The target was the molybdopterin converting factor from Acidiplasma.

Target sequence: MKINVRYFASIRDITGRDEECIEINSDDINELKTILFKKYPELLDRRQIFFAVNEEYYNGQRLKDSDNIAVFPQVSGG

Starting nanobody, numbered sequentially along the chain: EVQLVESGGGVVQPGRSLRLSCAASGFTYEFYEDHWVRQAPGKGLEWIGNITPRGIIDYNPSLKSLVTISRDDSTNTLYLQMNSLRAEDTAIYYCARDIFGGFIGLGGGDADSWGKGTLVTVSS

All structures and binding outcomes described here were predicted by computation, and none was measured.

Judged against the starting design, I99D gave far weaker predicted binding. The binder's I99, in CDR3, had rested against target N30 and K33, and with aspartate there the nanobody could not be placed reliably. A negative charge beside a lysine might look attractive, but lysine has a long hydrocarbon stem, which isoleucine probably covered better. The start remained the working design.

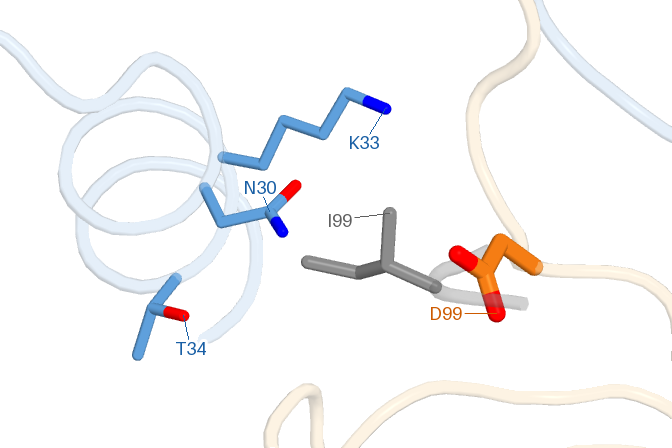
I99D beside target N30, K33 and T34, with the old side chain gray, the new one orange and target residues blue. Here and below, any dashes link polar atoms that lie close in one sampled model; the discussion ignores those that don't recur across predictions.

Introducing I57T/I99Y/F100L lowered predicted binding and left the pose uncertain. The binder's I57 had hydrogen-bonded to target R47 through its backbone, which threonine could in principle also do. The other mutations altered side-chain packing, that of I99 against target N30 and K33 and that of F100 against target F37, L44 and R47. A poorer fit in CDR3 was plausible, but no single mutation could be blamed.

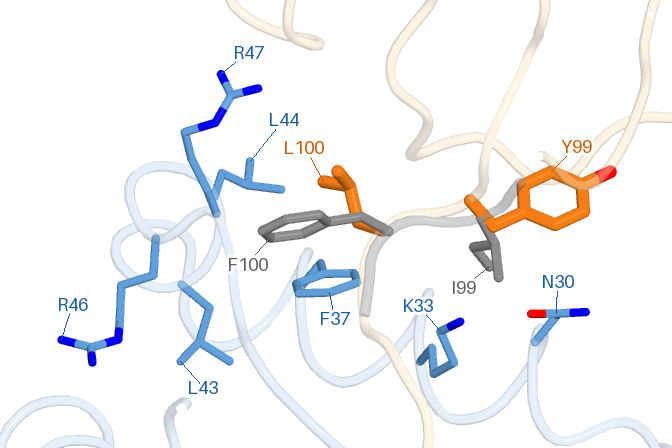
F100L and I99Y near target N30, K33, F37, L44 and R47.

The candidate F31L/F100Y/G105F had lower computed affinity than the working design. The binder's F31, in CDR1, had lain against target T34, F37, K38 and L44, sharing a hydrophobic patch with binder F100, while G105 only grazed target Y57. No dependable pose emerged. Leucine may have covered the patch less fully, or the added hydroxyl at 100 or ring at 105 may have fitted badly.

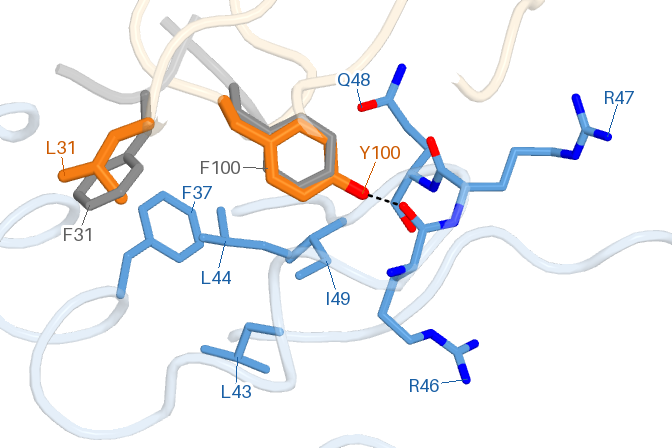
F100Y and F31L with target residues including F37, L44, R47 and I49.

With E30L/I104F/L106I, the modelled association seemed to deteriorate, and no trustworthy complex was obtained. Leucine could not keep the salt bridge from binder E30 to target K38. The binder's I104 had paired backbone to backbone with target F51, and L106 had just brushed target Y58. Either the lost charge or the reshaped CDR3 could have been responsible, and the start again stayed in place.

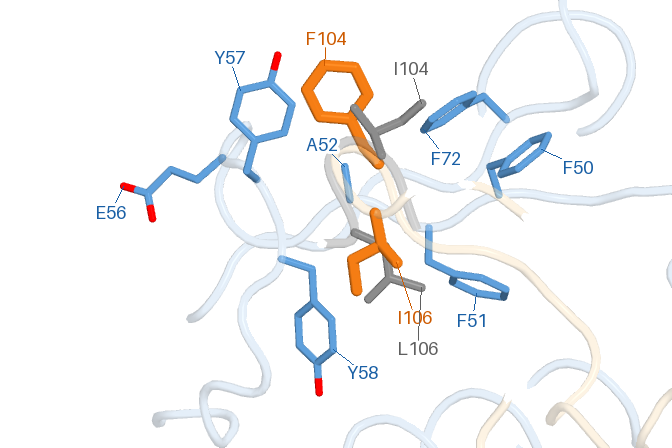
I104F and L106I near target F50, F51, Y57 and Y58.

Predicted binding after F103S was better than that of the working design. The binder's F103 had packed against target I29, K33, F51 and Y58, whereas serine made no lasting contact. Elsewhere, binder F100 gained packing against target I49. The contacts alone did not explain the improvement, although removing a bulky ring may have let the loop settle more comfortably. F103S was carried forward.

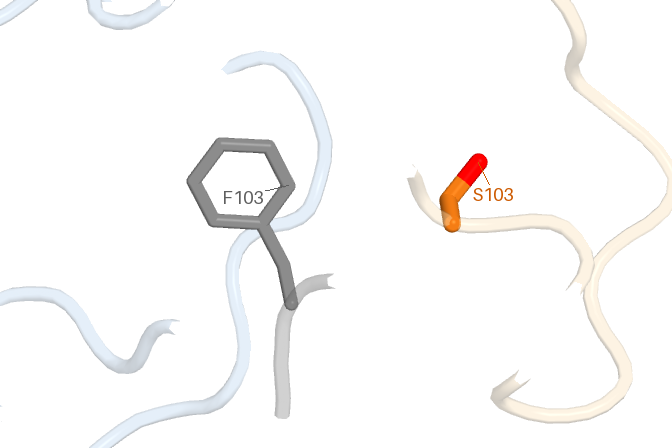
F103S, with the old binder laid onto the new pose and no target residue close enough to draw.

Compared with this new working design, D110Y made no appreciable difference to predicted binding. The binder's aspartate had no steady partner, while tyrosine lay against target Y58, N59 and G60. The backbone of binder F100 gained a hydrogen bond to target K33, and binder D112 replaced Y29 in hydrogen-bonding to target N30. The added contact brought no net benefit, so the mutation was set aside.

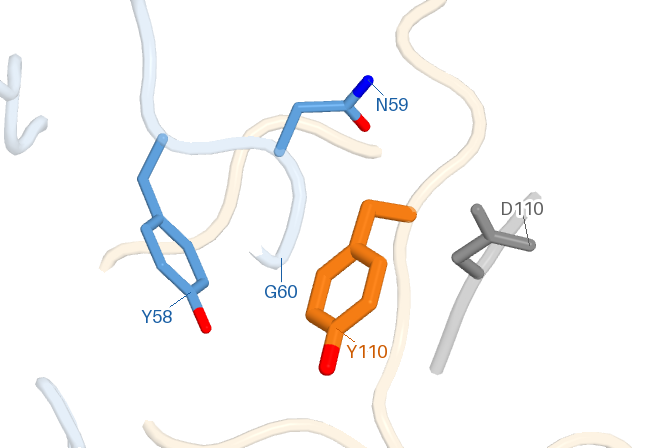
D110Y beside target Y58, N59 and G60.

Introducing I99S reduced predicted binding. Serine hydrogen-bonded to target N30 and K33, the residues against which isoleucine had packed. The backbone of binder F100 also gained a bond to target K33, while binder Y29 lost its bond to target N30. Together with I99D, this suggested that nonpolar bulk mattered at 99, perhaps because surface hydrogen bonds largely replace ones already made with water. Isoleucine stayed.

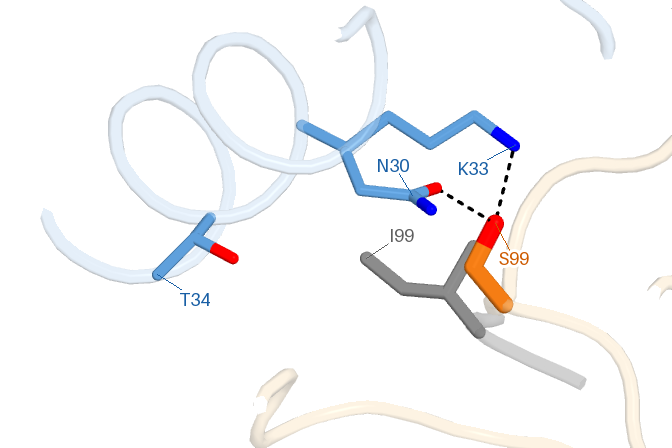
I99S beside target N30, K33 and T34.

For F31M/R54V/G101L, computed affinity fell far below that of the working design, with no reliable pose. The binder's R54, in CDR2, had formed a salt bridge with target D45, hydrogen-bonded to the backbone of target P41 and packed against target L44 and D45. Valine offered neither the charge nor the reach. The candidate also lost the F31 ring and added bulk at G101, whose backbone had bonded to target K33, so several causes were possible.

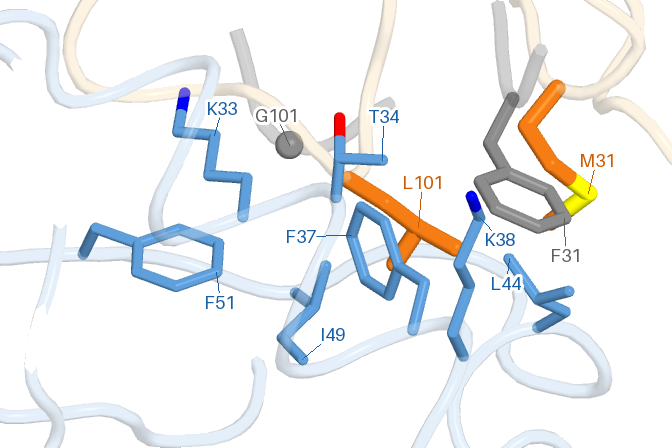
F31M and G101L laid onto the earlier design's pose, near target K33, F37, K38, L44 and F51.

With T52D/R54N/D58E, the modelled association deteriorated sharply, and the binder's placement became uncertain. Its T52 had only skimmed target R46 and R47, while R54 and D58 had formed salt bridges with target D45 and R47, respectively. Extra acidity near the target's arginines did not rescue this combination. Loss of binder R54 was again a suspect, though it had not been changed alone.

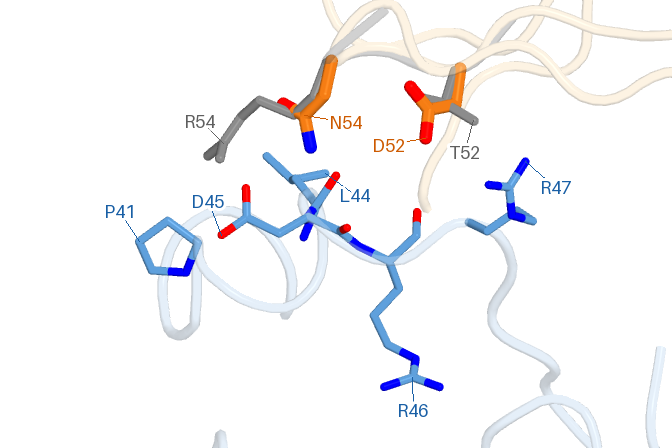
R54N and T52D laid onto the earlier design's pose, near target P41, D45, R46 and R47.

Binding after D58N/S103N/L106P was predicted to surpass that of the working design. At binder position 58, the salt bridge to target R47 gave way to packing and to hydrogen bonds with that arginine, including its backbone. The binder's N103 reached target Y58, touching it and bonding to its backbone, where serine had made no steady contact. Proline gave up the packing of binder L106 against target F50 and Y57. The amides, able both to donate and to accept hydrogen bonds, may have outweighed that loss. All three mutations were kept.

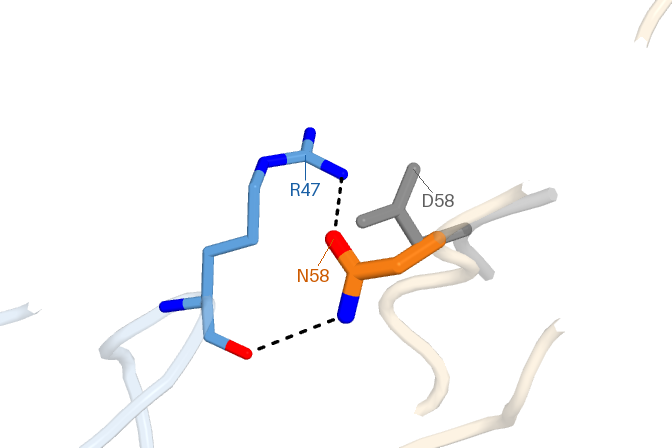
D58N beside target R47.

Judged against the updated working design, D110Y left predicted binding about the same. Tyrosine again replaced an unengaged aspartate and settled against target Y58, N59 and G60. Meanwhile, binder N103 shifted its packing from target Y58 to Y57, so the ring may have partly displaced an existing contact. The mutation was not adopted.

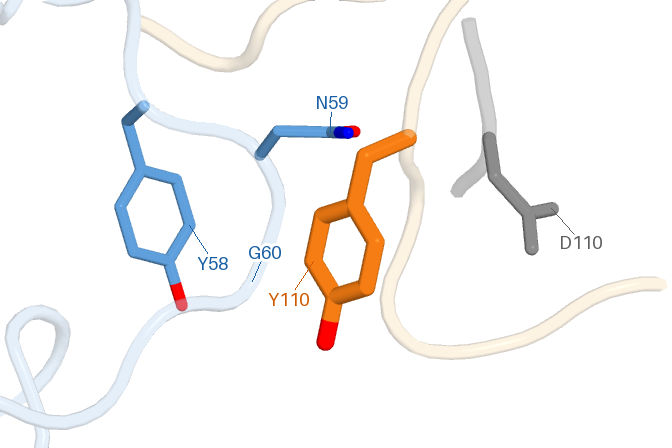
D110Y with target Y58, N59 and G60.

Introducing R54V/F100I/G101V greatly lowered predicted binding and yielded no credible pose. The binder lost the arginine that had engaged target P41, L44 and D45, along with the ring that had covered target F37, L44 and I49. It also gained a branched side chain where G101 had bonded to target K33. Any of these changes could have disrupted the fit.

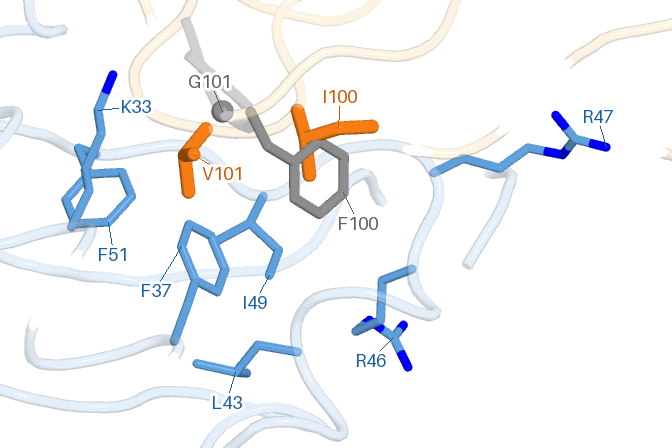
F100I and G101V near target K33, F37, R47, I49 and F51.

The candidate N103Q roughly matched the working design in computed affinity. Glutamine, longer by a methylene, still packed against target Y58 but lost the hydrogen bond to its backbone. That bond therefore appeared dispensable, although asparagine stayed in the working design.

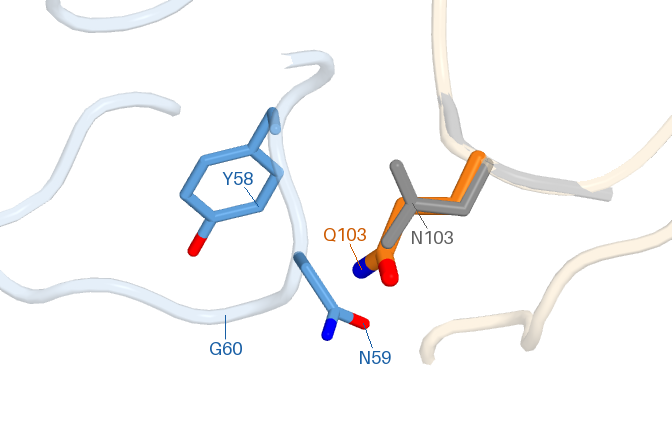
N103Q beside target Y58, N59 and G60.

With Y29H/E30R/N103H, the modelled association seemed much poorer, and no pose could be trusted. The binder's Y29 had touched and hydrogen-bonded to target N30, E30 had paired with target K38, and N103 had engaged target Y58. Putting arginine near that lysine could have turned attraction into repulsion, but the histidines might also have contributed.

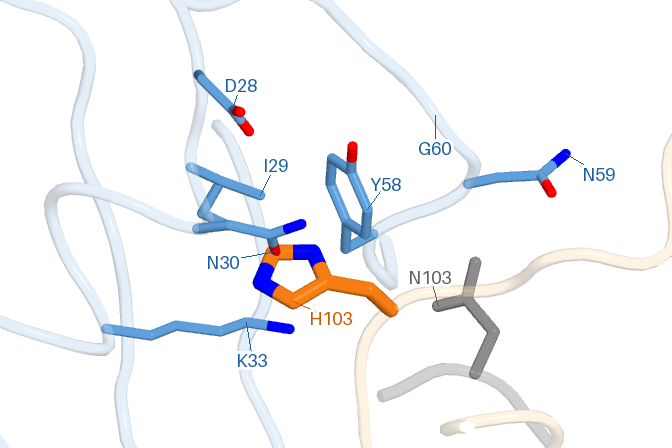
N103H laid onto the earlier design's pose, near target I29, K33, Y58 and N59.

Predicted binding after Y29T/I56K/N58Y was far worse than that of the working design. Threonine lost the contacts with target N30 and scarcely reached target T34. Lysine gave up the packing of binder I56 against target R47, while tyrosine at 58 still touched that arginine but without asparagine's hydrogen bonds. The backbone bond from binder I57 to target R47 also disappeared, as did the packing of binder N103 against target Y58. A loosened hold on the arginine, perhaps worsened by lysine's like charge, was a reasonable explanation.

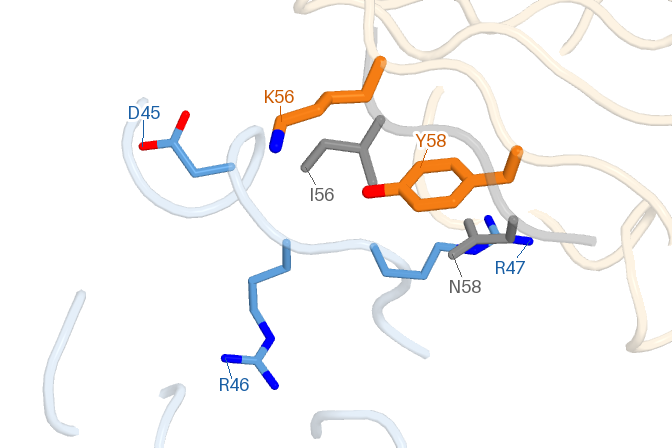
N58Y and I56K beside target D45, R46 and R47.

Relative to the working design, G101I greatly diminished predicted binding. The backbone of binder G101 had hydrogen-bonded to target K33, and this mutation alone left the complex without a dependable pose. Glycine takes little room and permits backbone angles that isoleucine resists, so crowding or loop strain was likely. That reading also fitted the earlier candidates carrying leucine or valine here.

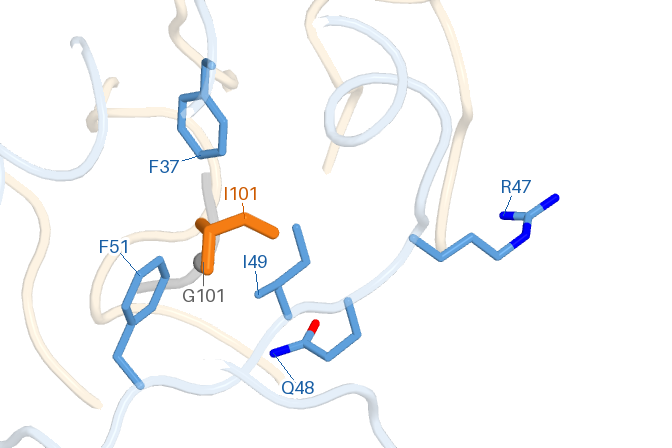
G101I near target F37, R47, Q48, I49 and F51.

Introducing Y29S/P106L/D110Y raised predicted binding. Serine lost the contacts with target N30, the restored L106 packed against target F50 and Y57, and Y110 covered target Y58, N59 and G60, where neither proline nor aspartate had held a steady contact. The binder's I99 gained packing against target F37, and its backbone and that of F100 gained bonds to target K33. Binder E30 lost its salt bridge to target K38, and N103 its packing against target Y58. Since D110Y alone had twice been neutral, the gain probably involved the other mutations or the combination. All three were carried forward.

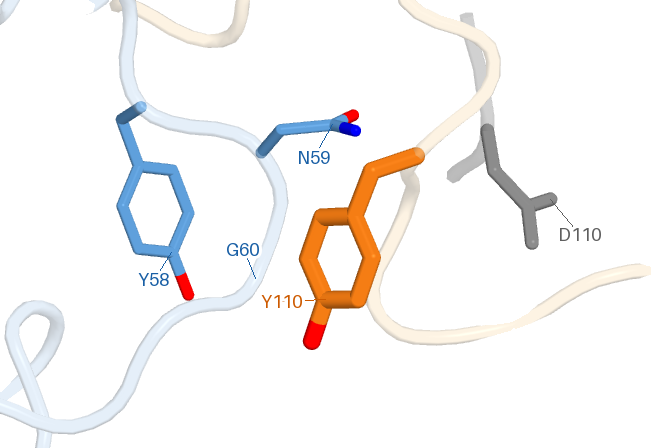
D110Y next to target Y58, N59 and G60.

For F100R, computed affinity decreased relative to the working design. Arginine kept the backbone bond to target K33 and the packing against target F37 and I49, but no longer packed against target L44 and Q48. It instead hydrogen-bonded to the backbones of target L43, L44, R46 and R47, while binder N103 gained a bond to target N59. These bonds probably did not repay the cost of burying a charge where a nonpolar ring had fitted, and phenylalanine stayed.

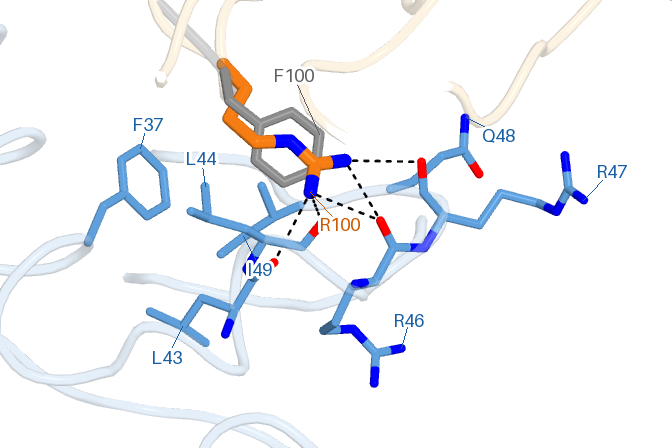
F100R among target F37, L43, L44, R46, R47, Q48 and I49.

The best design overall carried Y29S/D58N/F103N/D110Y relative to the start, with position 106 back to leucine. It was predicted to bind far better than the start, with moderate confidence in the modelled interface.

Final sequence: EVQLVESGGGVVQPGRSLRLSCAASGFTSEFYEDHWVRQAPGKGLEWIGNITPRGIINYNPSLKSLVTISRDDSTNTLYLQMNSLRAEDTAIYYCARDIFGGNIGLGGGYADSWGKGTLVTVSS

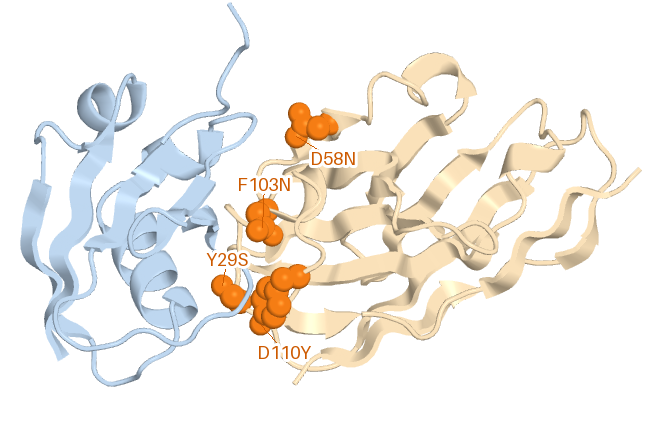
The whole final complex, with the target pale blue, the binder pale orange and side chains that differ from the start shown as orange spheres.

The predictions favored a hydrophobic center, with binder F31 and F100 covering target F37 and L44, a nonpolar I99 against target N30, K33 and F37, and glycine at 101. In CDR2, they favored R54 opposite target D45, and I56, the I57 backbone and N58 around target R47, although these positions, like 31, were only changed in combinations. Binder position 103 did better with serine than with phenylalanine and also accommodated asparagine or glutamine. Binder L106 and Y110 extended the packing to target F50 and Y57 through G60, though neither showed a benefit alone. The changes to avoid were small polar or acidic residues at 99, arginine at 100 and bulk at 101, and, less certainly, removing R54 or placing positive charges near target K38 and R47.